# A minibinder against a NUDIX hydrolase

The target was a NUDIX hydrolase from Methylococcaceae.

Target sequence: MKPRPAADAEPRFLLYHLHPLSSRLLFVRHASGSVLTPRPLPFLSGTVEDDGADQKLDPIRQLSLGMQIHAGLGFEPGTLVVEREFLRQAEIPRAVVSIHLARFIALDPPHDEMRAKGGEFRPITELHGGHPVEMAVLRWAYEFLLGG

Starting binder: MLEILDPNDPEDEKKYAKYWKKVKKIAKKLGVSPAYVNYKLHQANFKYLLKKYPIEKAIEIMEKIEESYYKLFKKYLRKQ

The predicted pose of the binder on its target:
Amino acid sequence: MKPRPAADAEPRFLLYHLHPLSSRLLFVRHASGSVLTPRPLPFLSGTVEDDGADQKLDPIRQLSLGMQIHAGLGFEPGTLVVEREFLRQAEIPRAVVSIHLARFIALDPPHDEMRAKGGEFRPITELHGGHPVEMAVLRWAYEFLLGG
Amino acid sequence: MLEILDPNDPEDEKKYAKYWKKVKKIAKKLGVSPAYVNYKLHQANFKYLLKKYPIEKAIEIMEKIEESYYKLFKKYLRKQ
Repeated sequence: MKPRPAADAEPRFLLYHLHPLSSRLLFVRHASGSVLTPRPLPFLSGTVEDDGADQKLDPIRQLSLGMQIHAGLGFEPGTLVVEREFLRQAEIPRAVVSIHLARFIALDPPHDEMRAKGGEFRPITELHGGHPVEMAVLRWAYEFLLGG
Repeated sequence: MLEILDPNDPEDEKKYAKYWKKVKKIAKKLGVSPAYVNYKLHQANFKYLLKKYPIEKAIEIMEKIEESYYKLFKKYLRKQ
């Protein structure tokens, strides 16, 4: 059995665009086929049941995560905002991975730039059939944004 | 409650125009933006759907509404 690389436990991000005038909601599916970046969750992943406890990112952690996602995807600083009030977790072998939600702030989704990076914006109904934990994360985000 | 609209049906274009006028009227009365009112109405509709349907079905219906409203919003904006 090989040691699990430290990268498997790094924070994951679900990226979305909510149209500020129409309320249309799109999520990003990356070149890997996953809705999570910088990498998919490992196959042996599970949800963490105690997501009902509201936890917020402190502003320093929010800033650090924002810098991480911008640098990781090569977006200009200020393109994305990490949601302070969305903090979820997934369980992987011997670790817990934090899952964050980040919003593109432009009026329209940056379709061309995302395609150049191997990703695409899709409505949640086109994102079925993926890893069960990632599908649960999508439902959590949808409920957070529209159920909220 | 919001319904699925056909962006190519002139009658549904009229329904959307009436809806948006209602959004603006509420926004003016409450001293908030039309975008805020629209978002709150869409949130309320999803909560209503969750009372009637399992979450997967509620999401499916809600997304059809959202897609139709986005298409109509784009057409309505062009006519202004």

All structures and binding effects described here were predicted by computation, not measured in experiments.

## The binder's third helix and the surface around target Ile124

The first mutant combined Glu56 to Trp with Glu63 to Phe, and its predicted grip loosened greatly relative to the starting design, which remained the incumbent. Trp56 packed against target Ile124, Met135 and Arg139, where the glutamate had only grazed Arg139. Phe63, however, gave up Glu63's packing on target Ile124 and Tyr142 and its hydrogen bond to that tyrosine, lying against Pro123 and Thr125 instead. The lost bond was a plausible cost, although neither replacement was tested alone.

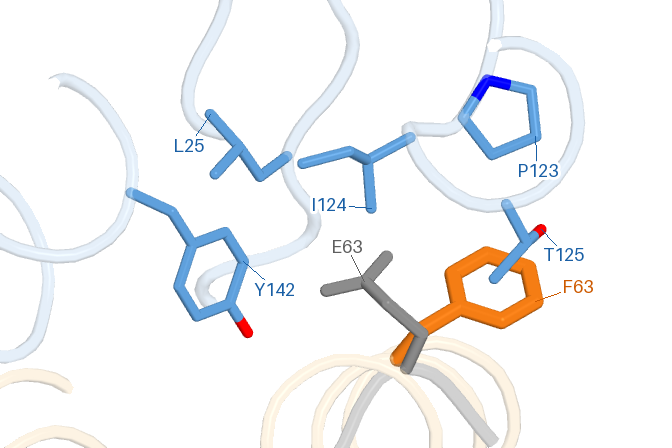
Glu63 to Phe near target Pro123, Ile124, Thr125 and Tyr142, with the old side chain gray, the new one orange and target residues blue. Here and below, any dashes link polar atoms that lie close in one sampled model; the text counts only contacts that most of the models share.

Under Glu60 to Ser, predicted affinity hardly moved, and the incumbent stayed. Both side chains only brushed target Thr125, suggesting that this position contributed little.

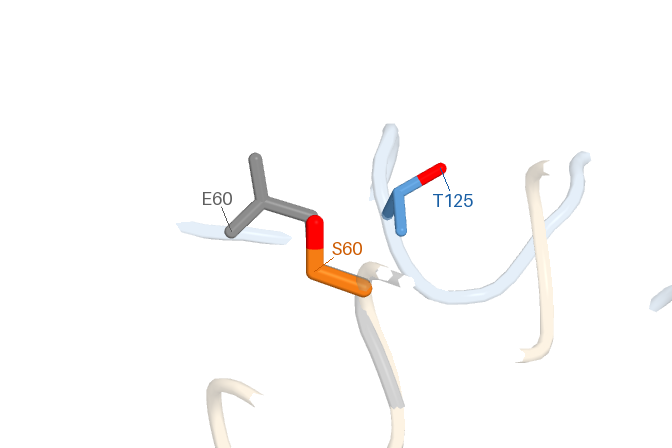
Glu60 to Ser beside target Thr125.

The Ile59 to Met mutant was expected to bind more weakly than the incumbent. Methionine kept isoleucine's packing on target Ile124 and Tyr142 and also reached Arg139, so lost contacts did not explain the result. A flexible chain may have cost more to hold in place than a compact, branched one.

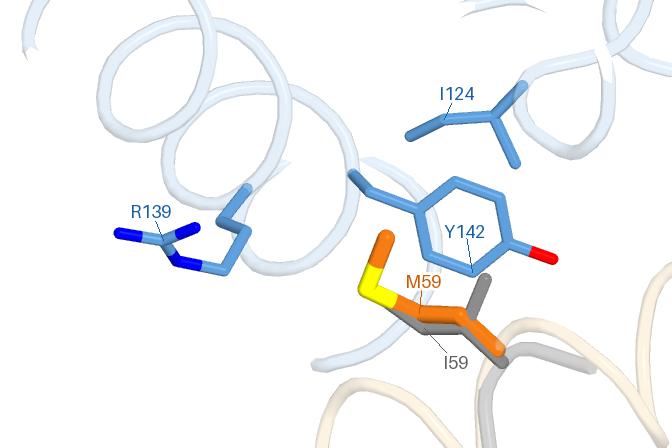
Ile59 to Met with target Ile124, Arg139 and Tyr142.

## Binder position 70 and the target's His19 to Arg24 segment

Pairing Tyr70 to Asn with Phe73 to Arg sharply reduced modelled engagement. Tyr70 had rested on target His19, Ser22 and Arg24, and Phe73 on His19, Leu21 and Ser22. Neither new side chain held a steady contact, and the binder adopted a different pose. The two rings had probably anchored it to this loop and its flanking strands.

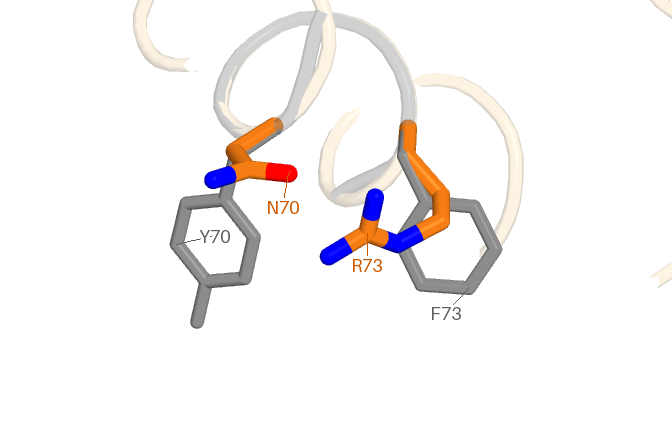
Tyr70 to Asn and Phe73 to Arg, with the old binder superimposed on the new pose and no target residue near enough to draw.

With Tyr70 to His alone, the predicted grip tightened. Histidine preserved the packing on target His19, Ser22 and Arg24 and added hydrogen bonds to Ser22 and Arg24. Its smaller ring, whose nitrogens can donate or accept such bonds, apparently suited this polar surface. The mutant became the incumbent.

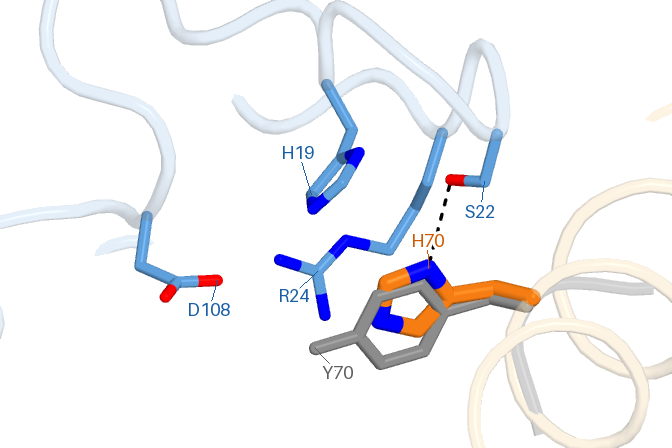
Tyr70 to His among target His19, Ser22, Arg24 and Asp108.

Under Tyr39 to Phe and His70 to Phe, computed affinity moved downward. Phe39 still packed on target Leu18 and added Leu146, but lacked the hydroxyl that had bonded to the Leu145 backbone. Phe70 retained packing on target His19 and Arg24 while losing Ser22 and histidine's hydrogen bonds. A new salt bridge from binder Glu56 to target Arg139 evidently did not offset these losses.

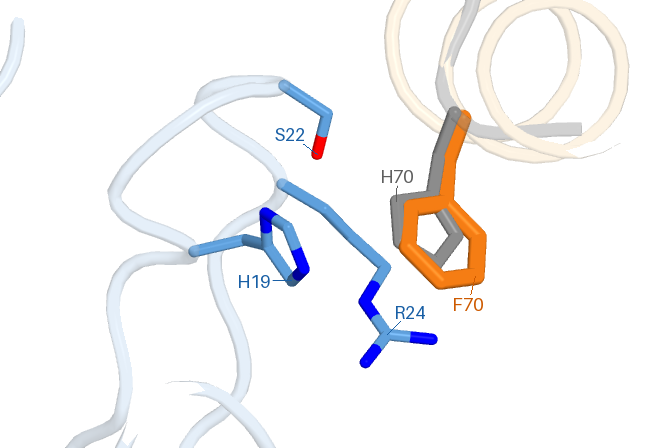
His70 to Phe with target His19, Ser22 and Arg24.

For Ile59 to Met with His70 to Asp, binding was expected to be far weaker than the incumbent's. Asp70 made no lasting contact and the pose changed, with Met59 leaving target Tyr142 to lie against Ile124, Leu127, His128 and Met135. Methionine alone had not displaced the earlier design, which cast suspicion on the loss of the ring at position 70.

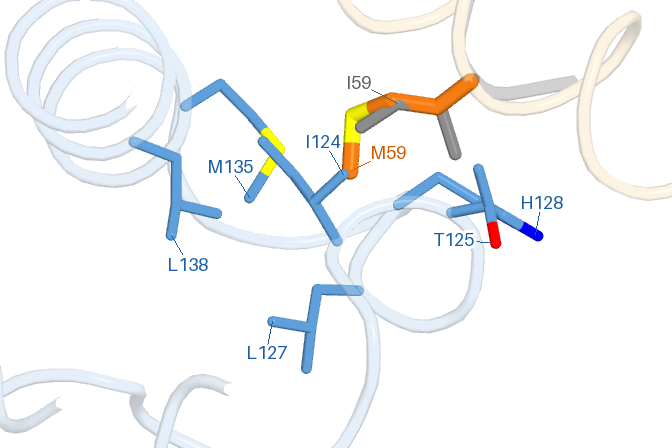
Ile59 to Met near target Ile124, Thr125, Leu127, His128 and Met135, with the old binder overlaid on the new pose.

The effect of Tyr39 to Arg with Ile55 to Pro was a large drop in predicted engagement. Arg39 only skimmed target Leu18 and Ser23, giving up tyrosine's packing and backbone bond, while Pro55 retained little of isoleucine's contact with target Glu143. A charged group may have been a poor partner for leucine, and proline can disturb a helix; either could have contributed.

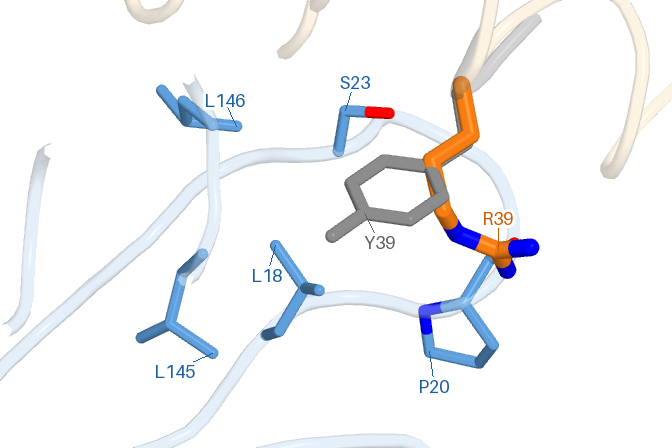
Tyr39 to Arg near target Leu18, Ser23, Leu145 and Leu146.

The modelled grip of the mutant carrying His70 to Glu and Phe73 to Val loosened markedly. Glu70 formed a salt bridge with target Arg24 in place of histidine's packing and hydrogen bonds. The smaller Val73 touched target Leu21 and Ser22 but no longer His19, and binder Ala35, Asn38 and Glu63 also lost contacts. Charge pairing seemed unable to make up for removing both rings.

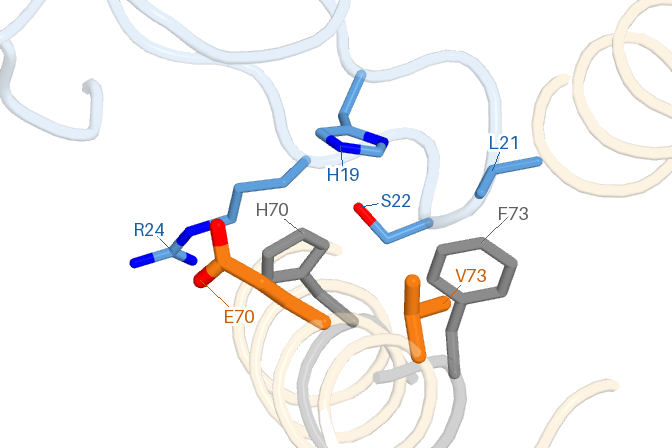
His70 to Glu and Phe73 to Val facing target His19, Leu21, Ser22 and Arg24.

## The binder's second helix and the target's C-terminus

Under Phe46 to Met, predicted affinity stayed about level, and the His70 design remained the incumbent. Methionine covered the same target residues, Tyr142, Leu146 and Gly147, while binder Glu56 gained a salt bridge to target Arg139. This site appeared to need hydrophobic bulk, though not necessarily a ring.

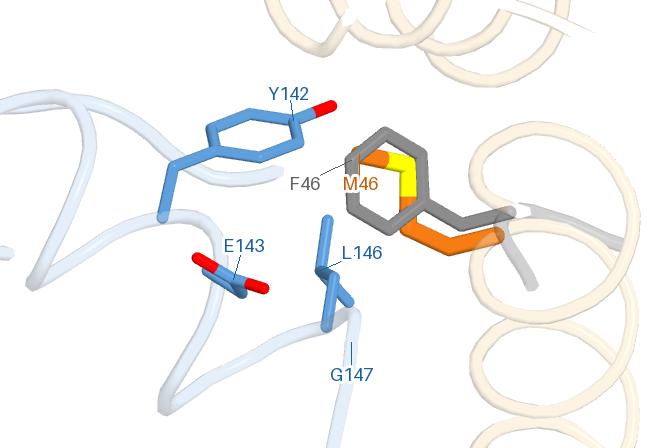
Phe46 to Met against target Tyr142, Glu143, Leu146 and Gly147.

The Gln43 to Asn mutant was expected to bind less well than the incumbent. Glutamine had bonded to the backbone of target Leu145 and packed on Leu146. Asparagine, one carbon shorter, bonded to the Leu146 backbone instead, and binder Tyr39 and His42 lost their packing on target Leu18 and Ser23, respectively. The reach of the amide thus seemed to matter.

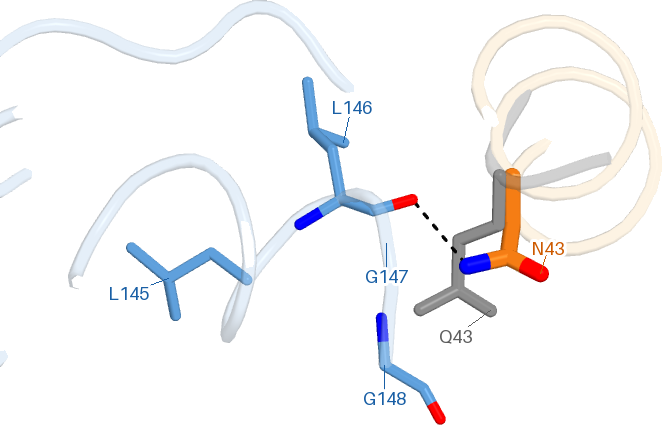
Gln43 to Asn beside target Leu145 through Gly148.

Combining Gln43 to Asp with Phe73 to Ile greatly reduced computed engagement. Asp43 packed on target Leu146, but its hydrogen bonds went to the backbone of Gly147 and Gly148 rather than Leu145. Ile73 merely grazed target Ser22, leaving His19 and Leu21. Both replacements surrendered established contacts, so the cost could not be apportioned.

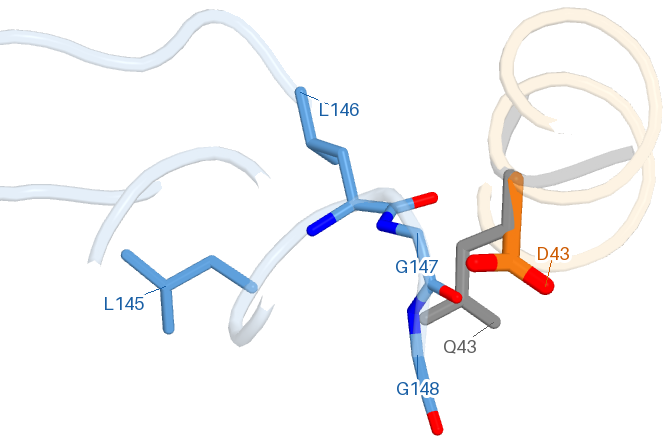
Gln43 to Asp beside target Leu145 through Gly148.

With Ala35 to Ser and Tyr39 to Leu, the predicted grip was essentially unchanged, and neither replacement was kept. Ser35 touched target Leu21 as alanine had. Leu39 maintained packing on target Leu18 without the bond to Leu145, while binder Asn38 gained a hydrogen bond to target Ser23. Tyrosine's hydroxyl therefore looked dispensable, at least in this combination.

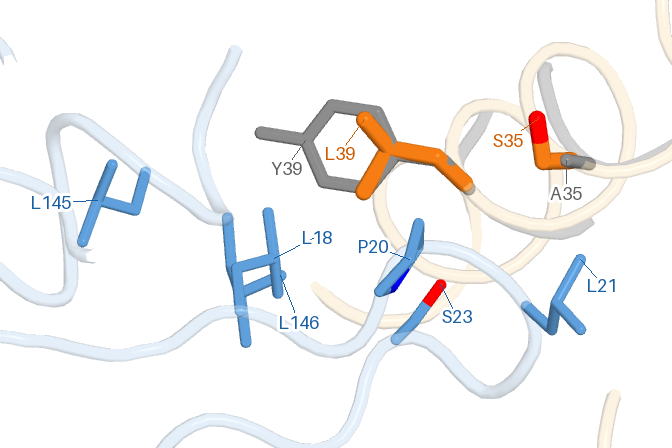
Tyr39 to Leu and Ala35 to Ser near target Leu18, Leu21, Ser23 and Leu145.

Under Lys47 to Arg and Glu66 to Ser, modelled affinity moved upward, and this mutant became the incumbent. Arg47 packed on target Gly147 just as lysine had. Glu66 had only lightly touched target Ser22, Ser23, Arg24 and Leu146, and Ser66 made no steady contact. The contacts did not explain the gain, and neither replacement could be credited separately.

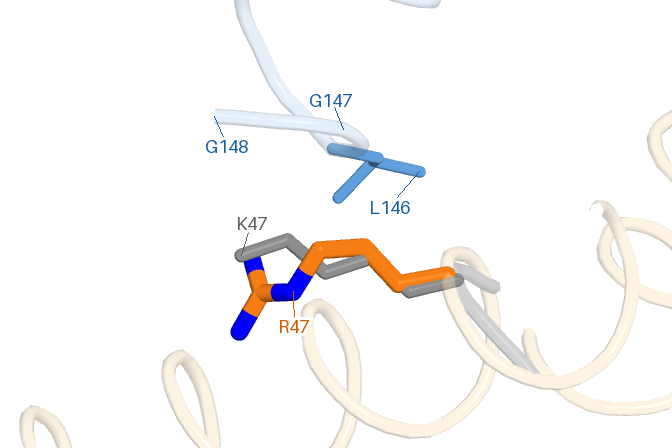
Lys47 to Arg near target Leu146, Gly147 and Gly148.

For Gln43 to Leu with Ile55 to Trp, the expectation was weaker binding than the new incumbent's. Leu43 kept the packing on target Leu146 but could not bond to the Leu145 backbone. Trp55 packed on target Arg139 and hydrogen-bonded to Glu143, on which isoleucine had only rested. As with Asn and Asp at position 43, the decline accompanied loss of the Leu145 bond, although tryptophan may have shared the cost.

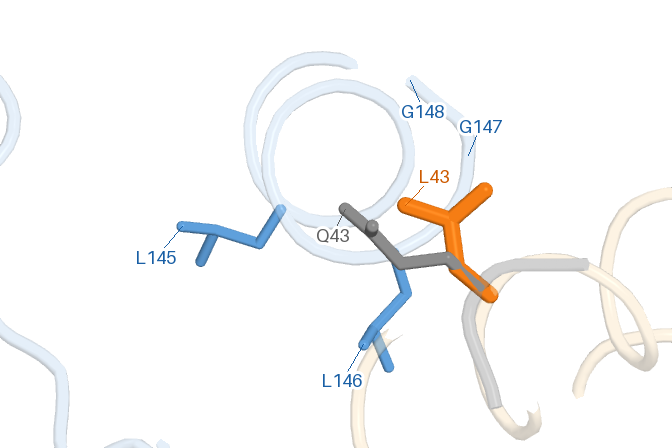
Gln43 to Leu beside target Leu145 through Gly148.

## Binder position 73 and the loop at target Leu21

Phe73 to Tyr left predicted engagement comparable to the incumbent's and was not adopted. The ring still covered target His19, Leu21 and Ser22, and its hydroxyl added no bond. Binder Ala35 and Asn38 lost contacts with this loop at no evident cost.

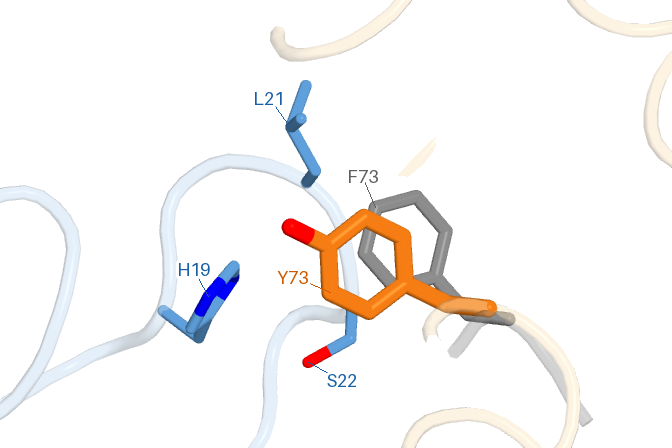
Phe73 to Tyr against target His19, Leu21 and Ser22.

## What the target asked of a binder

The best design carried Lys47 to Arg, Glu66 to Ser and Tyr70 to His. It had a confidently modelled interface and was predicted to bind better than the starting design.

Final binder: MLEILDPNDPEDEKKYAKYWKKVKKIAKKLGVSPAYVNYKLHQANFRYLLKKYPIEKAIEIMEKISESYHKLFKKYLRKQ

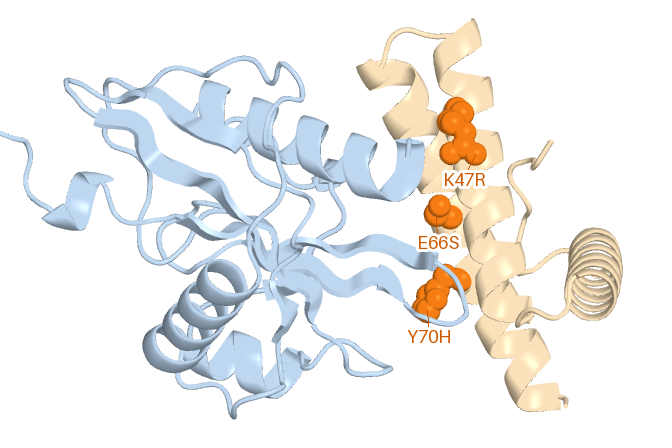
The whole final complex, with the target pale blue, the binder pale orange and side chains that differ from the start as orange spheres.

Against the target's His19 to Arg24 segment, the predictions favored two binder rings: a hydrogen-bonding histidine at 70 and Phe or Tyr at 73. Toward the target's C-terminus, they favored Gln43 reaching the Leu145 backbone, Phe or Met at 46, and Tyr at 39, where Leu was tolerated alongside Ser35. Around target Ile124 and Tyr142, they favored Ile59 over methionine and, less certainly, a hydrogen-bonding Glu63. Arg47 and Ser66 were favored as a pair, while position 60 accepted Glu or Ser.

The predictions argued against removing either ring or making position 43 shorter or nonpolar, and against the pairs Arg39 with Pro55 and Trp56 with Phe63. Much of this evidence came from double replacements, but new contacts elsewhere repeatedly failed to compensate when these established ones were lost.